The target is the UPF0029 domain-containing protein of Phytophthora kernoviae.

Target sequence: MAIIRRSGVKLGPGGLIRAYGAAAQEVLEQAEIIDKVPTQFLRVRTSFSYVDVVKRACEHFTAEFVSQEFTQDATFTLSVPVHNTTQFVDFVKTKSSGRVEVEEL

Starting nanobody, numbered sequentially along the chain: DVQLVESGGGSVQAGGSLRLSCAASGRTSDIYTYAWFRQAPGKEREFVVAIKWITGSTSYADSVKGRFTISVDNAKDTVYLQMNSLKPEDTAVYYCAAFAVGRGRPYFSLYWGLGTQVTVSS

Predicted structure:
């Protein structure tokens, strides 16, 4: 696997999230594309007890935070390199004993 | 890091009102969402309400819609929960939560307060 990481613009996570403050669909439409590996959006839903599992998965598989919602569960919209998606899903399922749900968008 | 301190809990009779406060300190500019959760004895912690800081967008659990209102005072980094028409079923420890997005990796964290007791008598 060869990952070419060339980034022309990098926004801080808090600044980007606050500036848009928008539903995942709106963020997708406004994403700036410069130099990137192919990515896709995942919706990840988990009880708040497994938020750390999602955080670690993002660290391991280069997922980027897009948005978060609280309801009865924590729901994340994440941008994940396509070639890491299977590993991301396997990791969160294994570490949560199946309690983390993932939907490809 | 973010610290959250709840206050305003207490005892009231059914039909009464209480207002909870949650004072946030530390890296509060990193906060993306504030929320209130509650936990009654012997039950799992359940969602009450959330508000996204920048948009003001809110989401309420069905059991509290029309009775509870969340608001934020950004100048004071304080979140409020106005609870009206209280019922015995609202008896619980109420927890403030904040989802923060910081710099570096991993760049998000979930923070909890220690909770404040609300007791509603028949």
């Amino acid at each position: 696997m060869a990952i070419i990481r060339r980034s022309g613009v990098k926004l801080g996570p808090g600044g980007l999230i606050r500036a848009y403050g928008a539903a995942a669909q709106e963020v997708l439409e406004q994403a700036e594309i410069i130099d990137k590996v192919p990515t896709q959006f995942l919706r990840v839903r988990t009880s708040f007890s497994y938020v750390d599992v999602v955080k670690r998965a993002c660290e391991h598989f280069t997922a980027e935070f897009v948005s978060q919602e609280f309801t009865q569960d924590a729901t994340f919209t994440l941008s994940v390199p396509v070639h890491n998606t299977t590993q991301f899903v396997d990791f969160v399922k294994t570490k949560s004993s199946g309690r983390v749900e993932v939907e490809e968008l | 890091d973010v610290q959250l301190v709840e206050s305003g809990g207490g005892s009231v009779q059914a039909g009464g009102s209480l207002r909870l406060s949650c004072a946030a300190s530390g890296r509060t500019s990193d906060i993306y969402t504030y929320a209130w959760f509650r936990q009654a004895p012997g039950k799992e912690r359940e969602f009450v309400v959330a508000i996204k800081w920048i948009t003001g967008s809110t989401s309420y659990a069905d059991s509290v819609k029309g009775r509870f209102t969340i608001s934020v005072d950004n100048a004071k980094d304080t979140v409020y929960l106005q609870m009206n028409s209280l019922k015995p079923e609202d008896t619980a420890v109420y927890y403030c939560a904040a989802f923060a997005v910081g710099r570096g990796r991993p760049y998000f964290s979930l923070y909890w307060g220690l909770g404040t007791q609300v007791t509603v008598s028949s």

All structures and effects described here are computed predictions, and none has been tested experimentally.

## Mutant 1: I31E, T33N, K52H

The I31E/T33N/K52H mutant is predicted to bind far more weakly than the parent sequence, and it cannot be placed reliably on the target. In the parent, Thr33 of CDR1 hydrogen-bonds to target Gln68 and rests against Phe70, while Lys52 of CDR2 forms a salt bridge with target Glu69. Ile31 makes no lasting contact. Shorter, mostly neutral histidine would struggle to replace lysine, but no single change can be blamed.

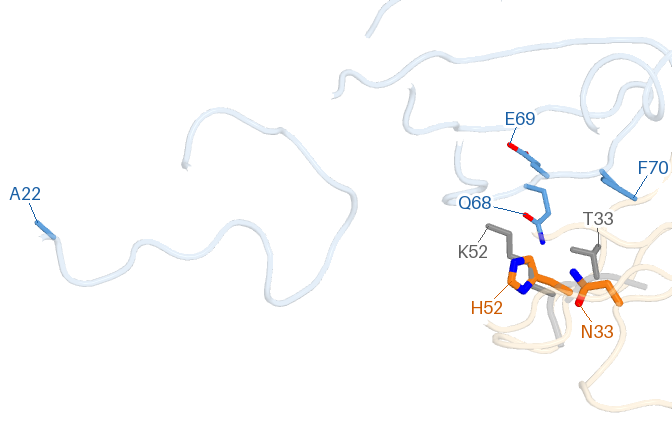
T33N and K52H near target Gln68, Glu69 and Phe70, with old side chains gray, new ones orange and target residues blue. In every panel, a dashed line is a polar contact in that particular model; the text follows the consensus of the predictions, so the two can differ.

## Mutant 2: G102D

Once G102D is introduced, the predicted interaction weakens sharply and no dependable complex emerges. Gly102, in CDR3, has no persistent contact to lose. Aspartate may restrict the loop's backbone or add an unwelcome charge.

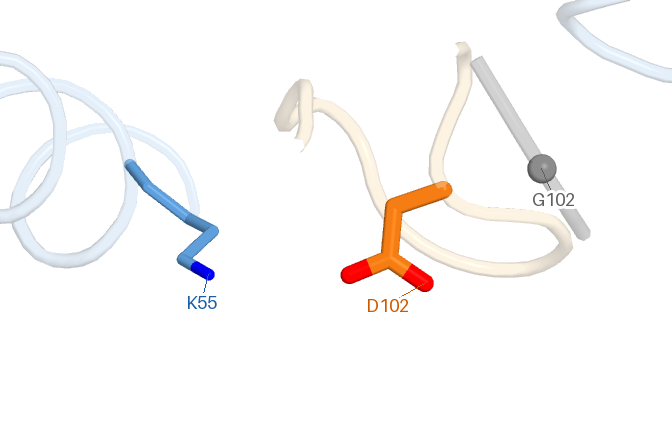
G102D overlaid on the parent complex, with target Lys55.

## Mutant 3: T33L, W53R, S109N

The computed consequence of T33L, W53R and S109N is a large loss of binding, with the binder's placement left uncertain. Leucine cannot make the hydrogen bond from Thr33 to target Gln68, which makes it a plausible suspect. Trp53 of CDR2 has no regular target partner, and Ser109 of CDR3 only grazes target Lys55.

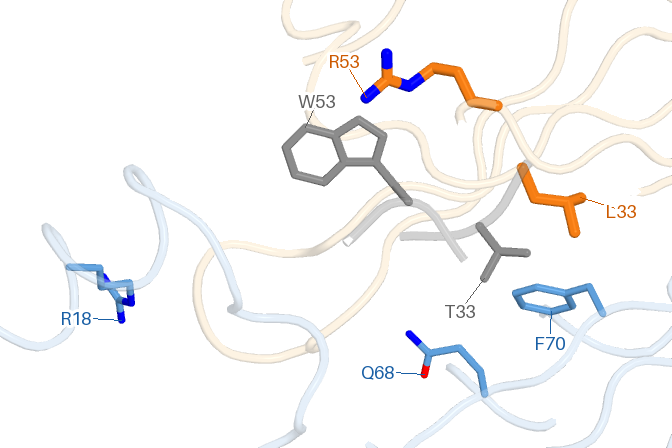
T33L and W53R with target Arg18, Gln68 and Phe70.

## Mutant 4: F99G, Y107W, F108R

Modelled with the target, the F99G/Y107W/F108R mutant seems a much weaker binder, lacking a credible binding mode. All three changes replace CDR3 aromatics. Phe99 lies against target Phe65, Gln68, Phe70 and Phe76; Tyr107 hydrogen-bonds to the Phe65 backbone; and Phe108 meets helix residues Val54, Lys55 and Cys58 as well as Phe65 and Phe76. Removing one ring and replacing another with a charge probably dismantles this hydrophobic cluster.

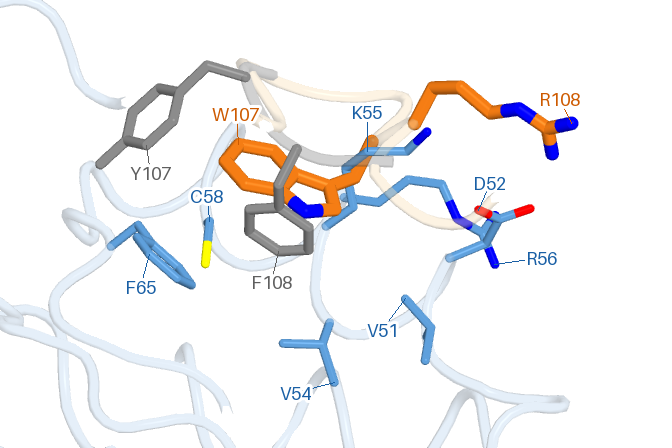
Y107W and F108R overlaid on the parent complex, near target Val54, Lys55, Cys58 and Phe65.

## Mutant 5: T55S

With T55S, the predicted affinity falls steeply and the complex becomes poorly defined. The binder's Thr55, in CDR2, has no stable target contact and loses only a methyl group. The contacts do not explain this result.

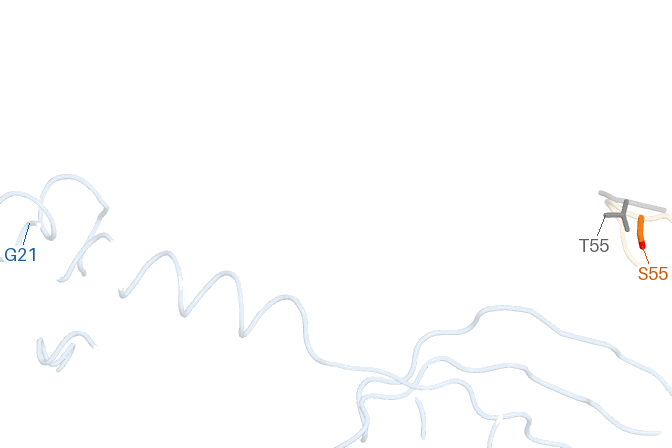
T55S with target Gly21.

## Mutant 6: Y32R, I54R, S59G

The model flags Y32R, I54R and S59G for a possible large affinity loss and finds no trustworthy arrangement. Tyr32 of CDR1 normally leans on target Ser67 and Gln68. In CDR2, Ser59 brushes target Phe70 and Ile54 has no steady partner. The lost ring, the added charges or the flexible glycine could each contribute.

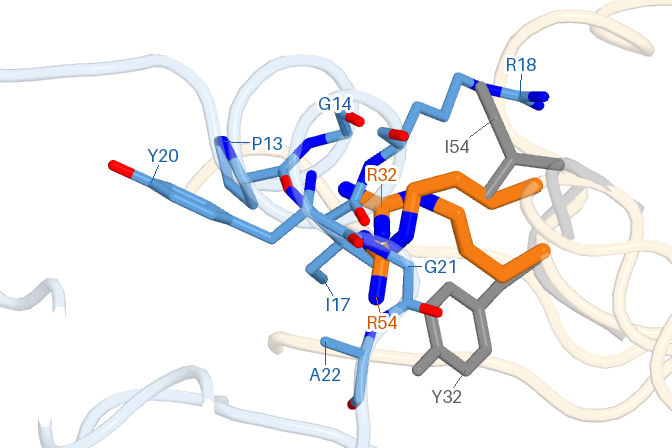
Y32R and I54R overlaid on the parent complex, near target Ile17, Arg18 and Tyr20.

## Mutant 7: G102S, P106Q, S109N

The G102S/P106Q/S109N mutant is expected to bind more strongly than the parent sequence. Asn109 hydrogen-bonds to target Lys55 and lies against it, where serine hardly reached. Pro106 also lay against that lysine, but Gln106 lightly touches target Glu59, Thr62, Ala63 and Glu64 instead. Ser102 makes no lasting contact.

The binder shifts, and its Arg105 gains hydrogen bonds to the backbone of target Phe65, including one between main chains. Framework Phe47 loses its backbone hydrogen bond to target Gln72, and Trp112 leaves target Phe48. Replacing proline may free CDR3 to pair with the target strand, although no change is isolated. This mutant becomes the parent sequence.

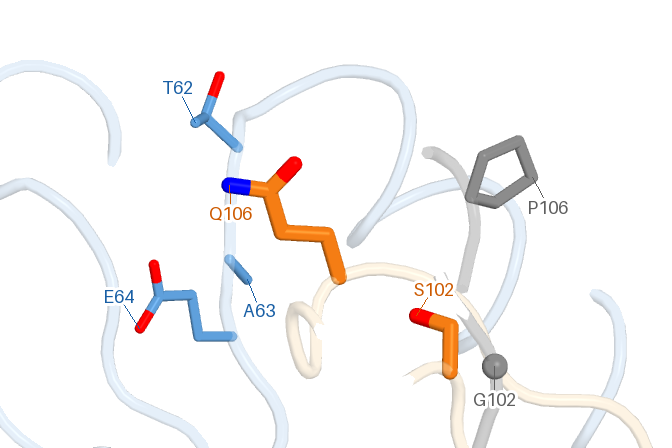
P106Q and G102S near target Thr62, Ala63 and Glu64, with the previous binder overlaid on the new complex.

## Mutant 8: F99D

Once F99D is introduced, the modelled interaction weakens drastically, leaving no reliable complex. Phe99 sits among target Phe65, Gln68, Phe70 and Phe76. Aspartate is too small to fill that space, and its charge would be costly to bury among aromatic rings.

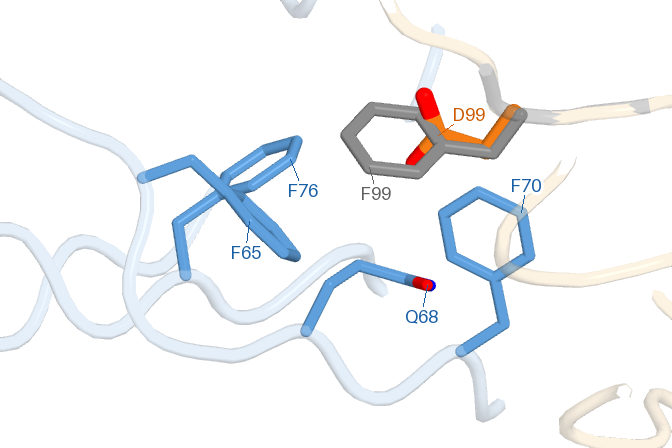
F99D overlaid on the parent complex, with target Phe65, Gln68, Phe70 and Phe76.

## Mutant 9: F99W, Q106K, N109S

The predicted effect of F99W, Q106K and N109S on complex formation is a large loss. Trp99 keeps the partners of phenylalanine and adds target Val51, Lys106 forms a salt bridge with target Glu64, and Ser109 still hydrogen-bonds to Lys55 but no longer packs against it. However, the binder moves, separating its Tyr32 from target Gln68 and its Phe108 from target Phe76. The larger ring may crowd the cluster, so that new contacts come at the expense of fit.

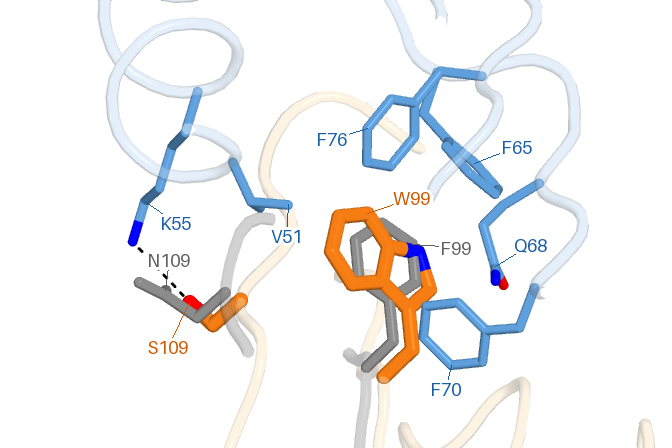
F99W and N109S with target Val51, Lys55, Phe65, Gln68, Phe70 and Phe76.

## Mutant 10: K52R

In the modelled complex, the K52R mutant appears to be a weaker binder. Arginine keeps the hydrogen bond that lysine now makes to the backbone of target Gln68. Elsewhere, the binder's Gln106 and Phe108 gain packing, but Arg105 loses a hydrogen bond to the target Phe65 backbone. The bulkier group may subtly disturb alignment along the strand.

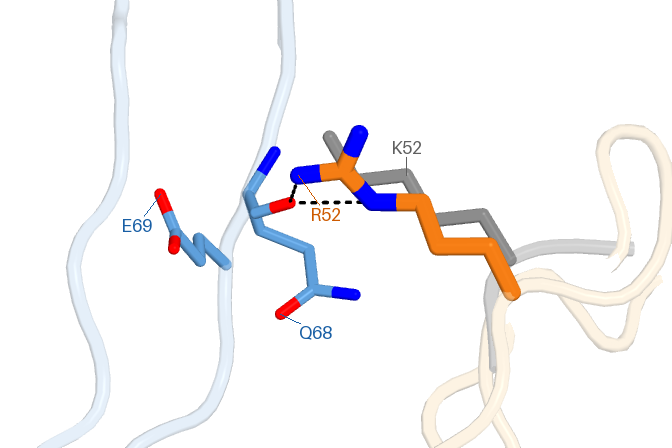
K52R with target Gln68 and Glu69.

## Mutant 11: G104D

With G104D, the computed affinity rises. This CDR3 position only skims target Glu64 before and after the change, so the contacts offer no explanation. Aspartate might help settle the loop's shape. The change is carried into the parent sequence.

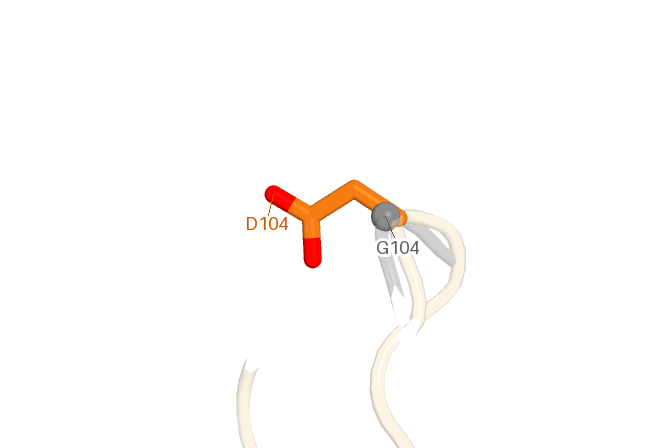
G104D, with no target residue close enough to be drawn.

## Mutant 12: T33L

T33L is flagged for a possible large drop in affinity, with no convincing placement on the target. Threonine offers a hydroxyl to target Gln68 while fitting against Phe70; leucine is larger and has no hydroxyl. This change alone could therefore account for the outcome of mutant 3.

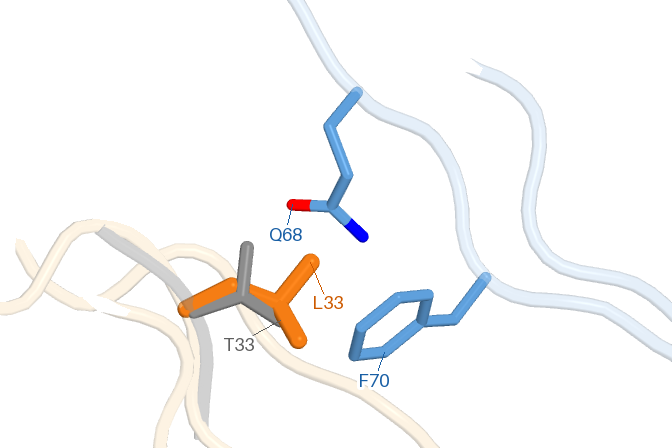
T33L overlaid on the parent complex, with target Gln68 and Phe70.

## Mutant 13: T33K, R105S, F108N

The T33K/R105S/F108N mutant is predicted to bind much more weakly, and its orientation is unresolved. Besides replacing Thr33, it removes the Arg105 side chain, which pairs with target Glu64 and lies along Phe65. It also puts a small amide where Phe108 meets target Val54, Lys55, Cys58 and Phe76. Any of these losses could matter.

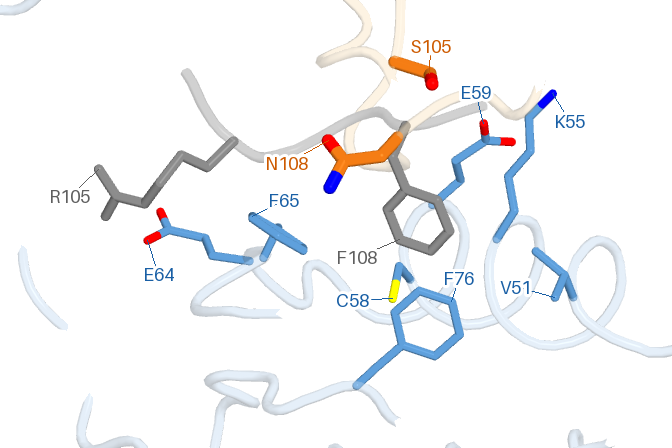
F108N and R105S overlaid on the parent complex, near target Lys55, Cys58, Glu64, Phe65 and Phe76.

## Mutant 14: Y32M, A100S, Q106R

Once Y32M, A100S and Q106R are introduced, the predicted interaction strengthens. Where glutamine made only glancing contacts, Arg106 rests on target Thr62 and hydrogen-bonds to the Ala63 backbone. Met32 keeps tyrosine's contact with target Phe65 but not with Gln68. Position 100 in CDR3 remains without a steady partner, and the binder's Ala50 and Leu110 lose contact with target Phe70. Better anchoring by Arg106 is a plausible but unproven cause. All three changes join the parent sequence.

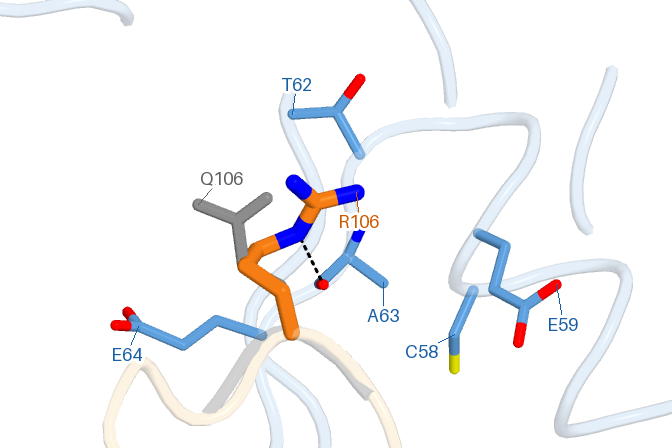
Q106R with target Cys58, Glu59, Thr62, Ala63 and Glu64.

## Mutant 15: K52R, R103Y, R106H

The computed consequence of K52R, R103Y and R106H is a loss of binding. His106 preserves arginine's contacts and adds target Glu64, while CDR3 position 103 has no lasting contact either way. Arg52 retains the bond to the target Gln68 backbone but lacks lysine's packing there and its salt bridge to Glu69. The binder shifts, and Ser59 loses a hydrogen bond to the target Phe70 backbone. Given mutant 10, K52R probably contributes.

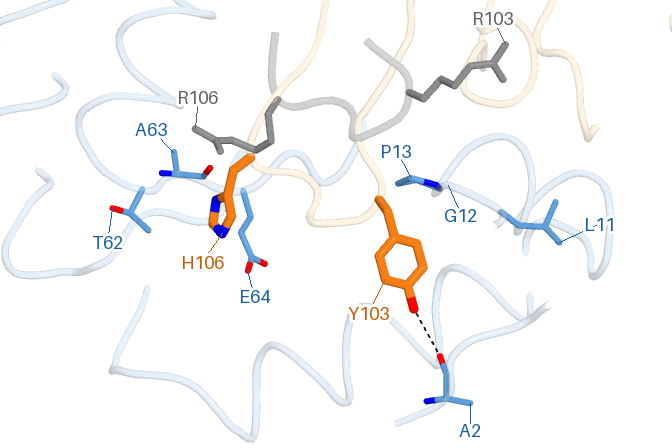
R106H and R103Y with target residues including Thr62, Ala63 and Glu64.

## Mutant 16: M32Y, I54G, L110D

Modelled with the target, the M32Y/I54G/L110D mutant seems to bind more weakly. In CDR3, Leu110 covered target Val51; aspartate forms a salt bridge with target Lys55 but also approaches the like charge of Asp52. Tyr32 trades target Phe65 for Gln68 and Phe70, hydrogen-bonding to Gln68, and position 54 remains without a steady contact. The binder's Arg106 and Phe108 gain contacts, but Thr33, Lys52 and Ser59 lose their hydrogen bonds to the target strand. These losses and the charge repulsion may outweigh the gains.

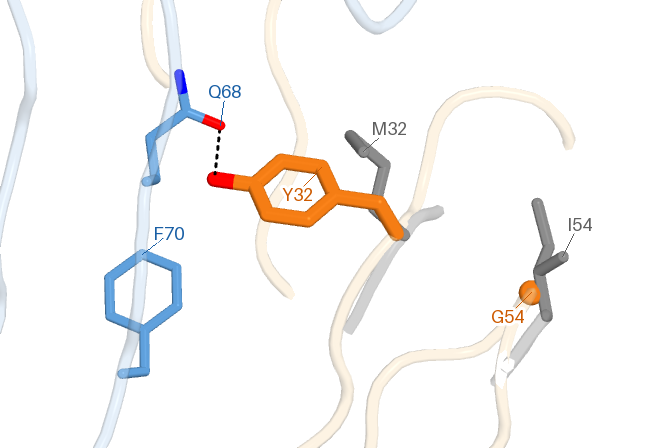
M32Y and I54G with target Gln68 and Phe70, the previous binder overlaid on the new complex.

## Mutant 17: W53R, D104N, N109S

With W53R, D104N and N109S, the predicted affinity stays about where it was. Positions 53 and 104 have no persistent target contact before or after. Ser109 touches target Lys55 more lightly than asparagine did, while Arg106 gains packing against target Glu64. These positions appear fairly tolerant, and the parent sequence is retained.

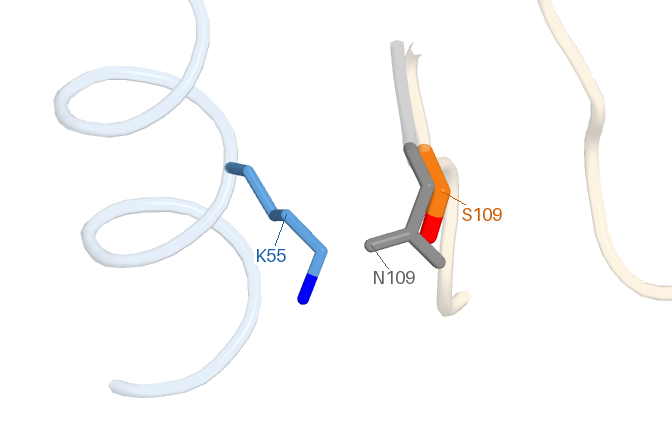
N109S with target Lys55.

## The final design and the target's preferences

The best design is mutant 14, which differs from the start by Y32M, A100S, G102S, G104D, P106R and S109N. It is predicted to bind far better than the starting nanobody, through a confidently modelled interface.

Final sequence: DVQLVESGGGSVQAGGSLRLSCAASGRTSDIMTYAWFRQAPGKEREFVVAIKWITGSTSYADSVKGRFTISVDNAKDTVYLQMNSLKPEDTAVYYCAAFSVSRDRRYFNLYWGLGTQVTVSS

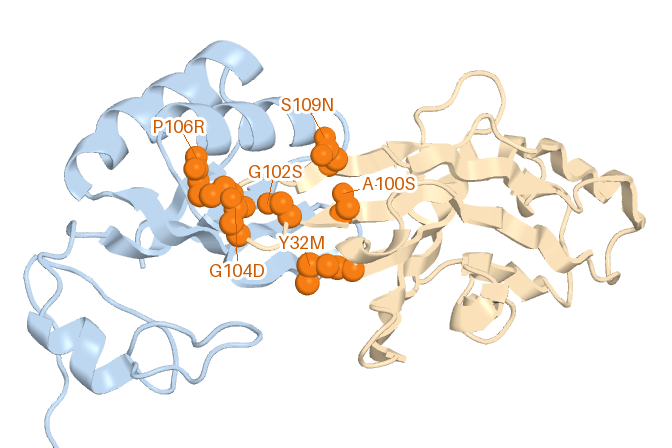
The final complex, with the target pale blue, the binder pale orange and side chains that differ from the start as orange spheres.

The predictions favor a binder that covers the hydrophobic surface between the target's helix and strands. Phenylalanine suits binder position 99, against target Phe65, Phe70 and Phe76, and position 108, against Val54, Cys58 and Phe76. Around them, Met32 and Val101 meet target Phe65, Leu110 covers Val51, and framework Phe37 and Phe47 meet Phe48 and Phe70, respectively.

They also favor polar contacts along the target strand and the loop before it: a small hydroxyl side chain at Thr33 for Gln68, lysine at 52 for Gln68 and Glu69, and Ser59, Arg105 and Arg106 for the backbone of Phe70, Phe65 and Ala63, respectively.

The clearest changes to avoid are aspartate at 99, leucine at 33 and arginine at 52. Tryptophan at 99, polar residues at 108 and aspartate at 110 are suspect, though seen only in combinations. Positions without direct contacts also need care, since G102D and T55S each cause a large predicted loss.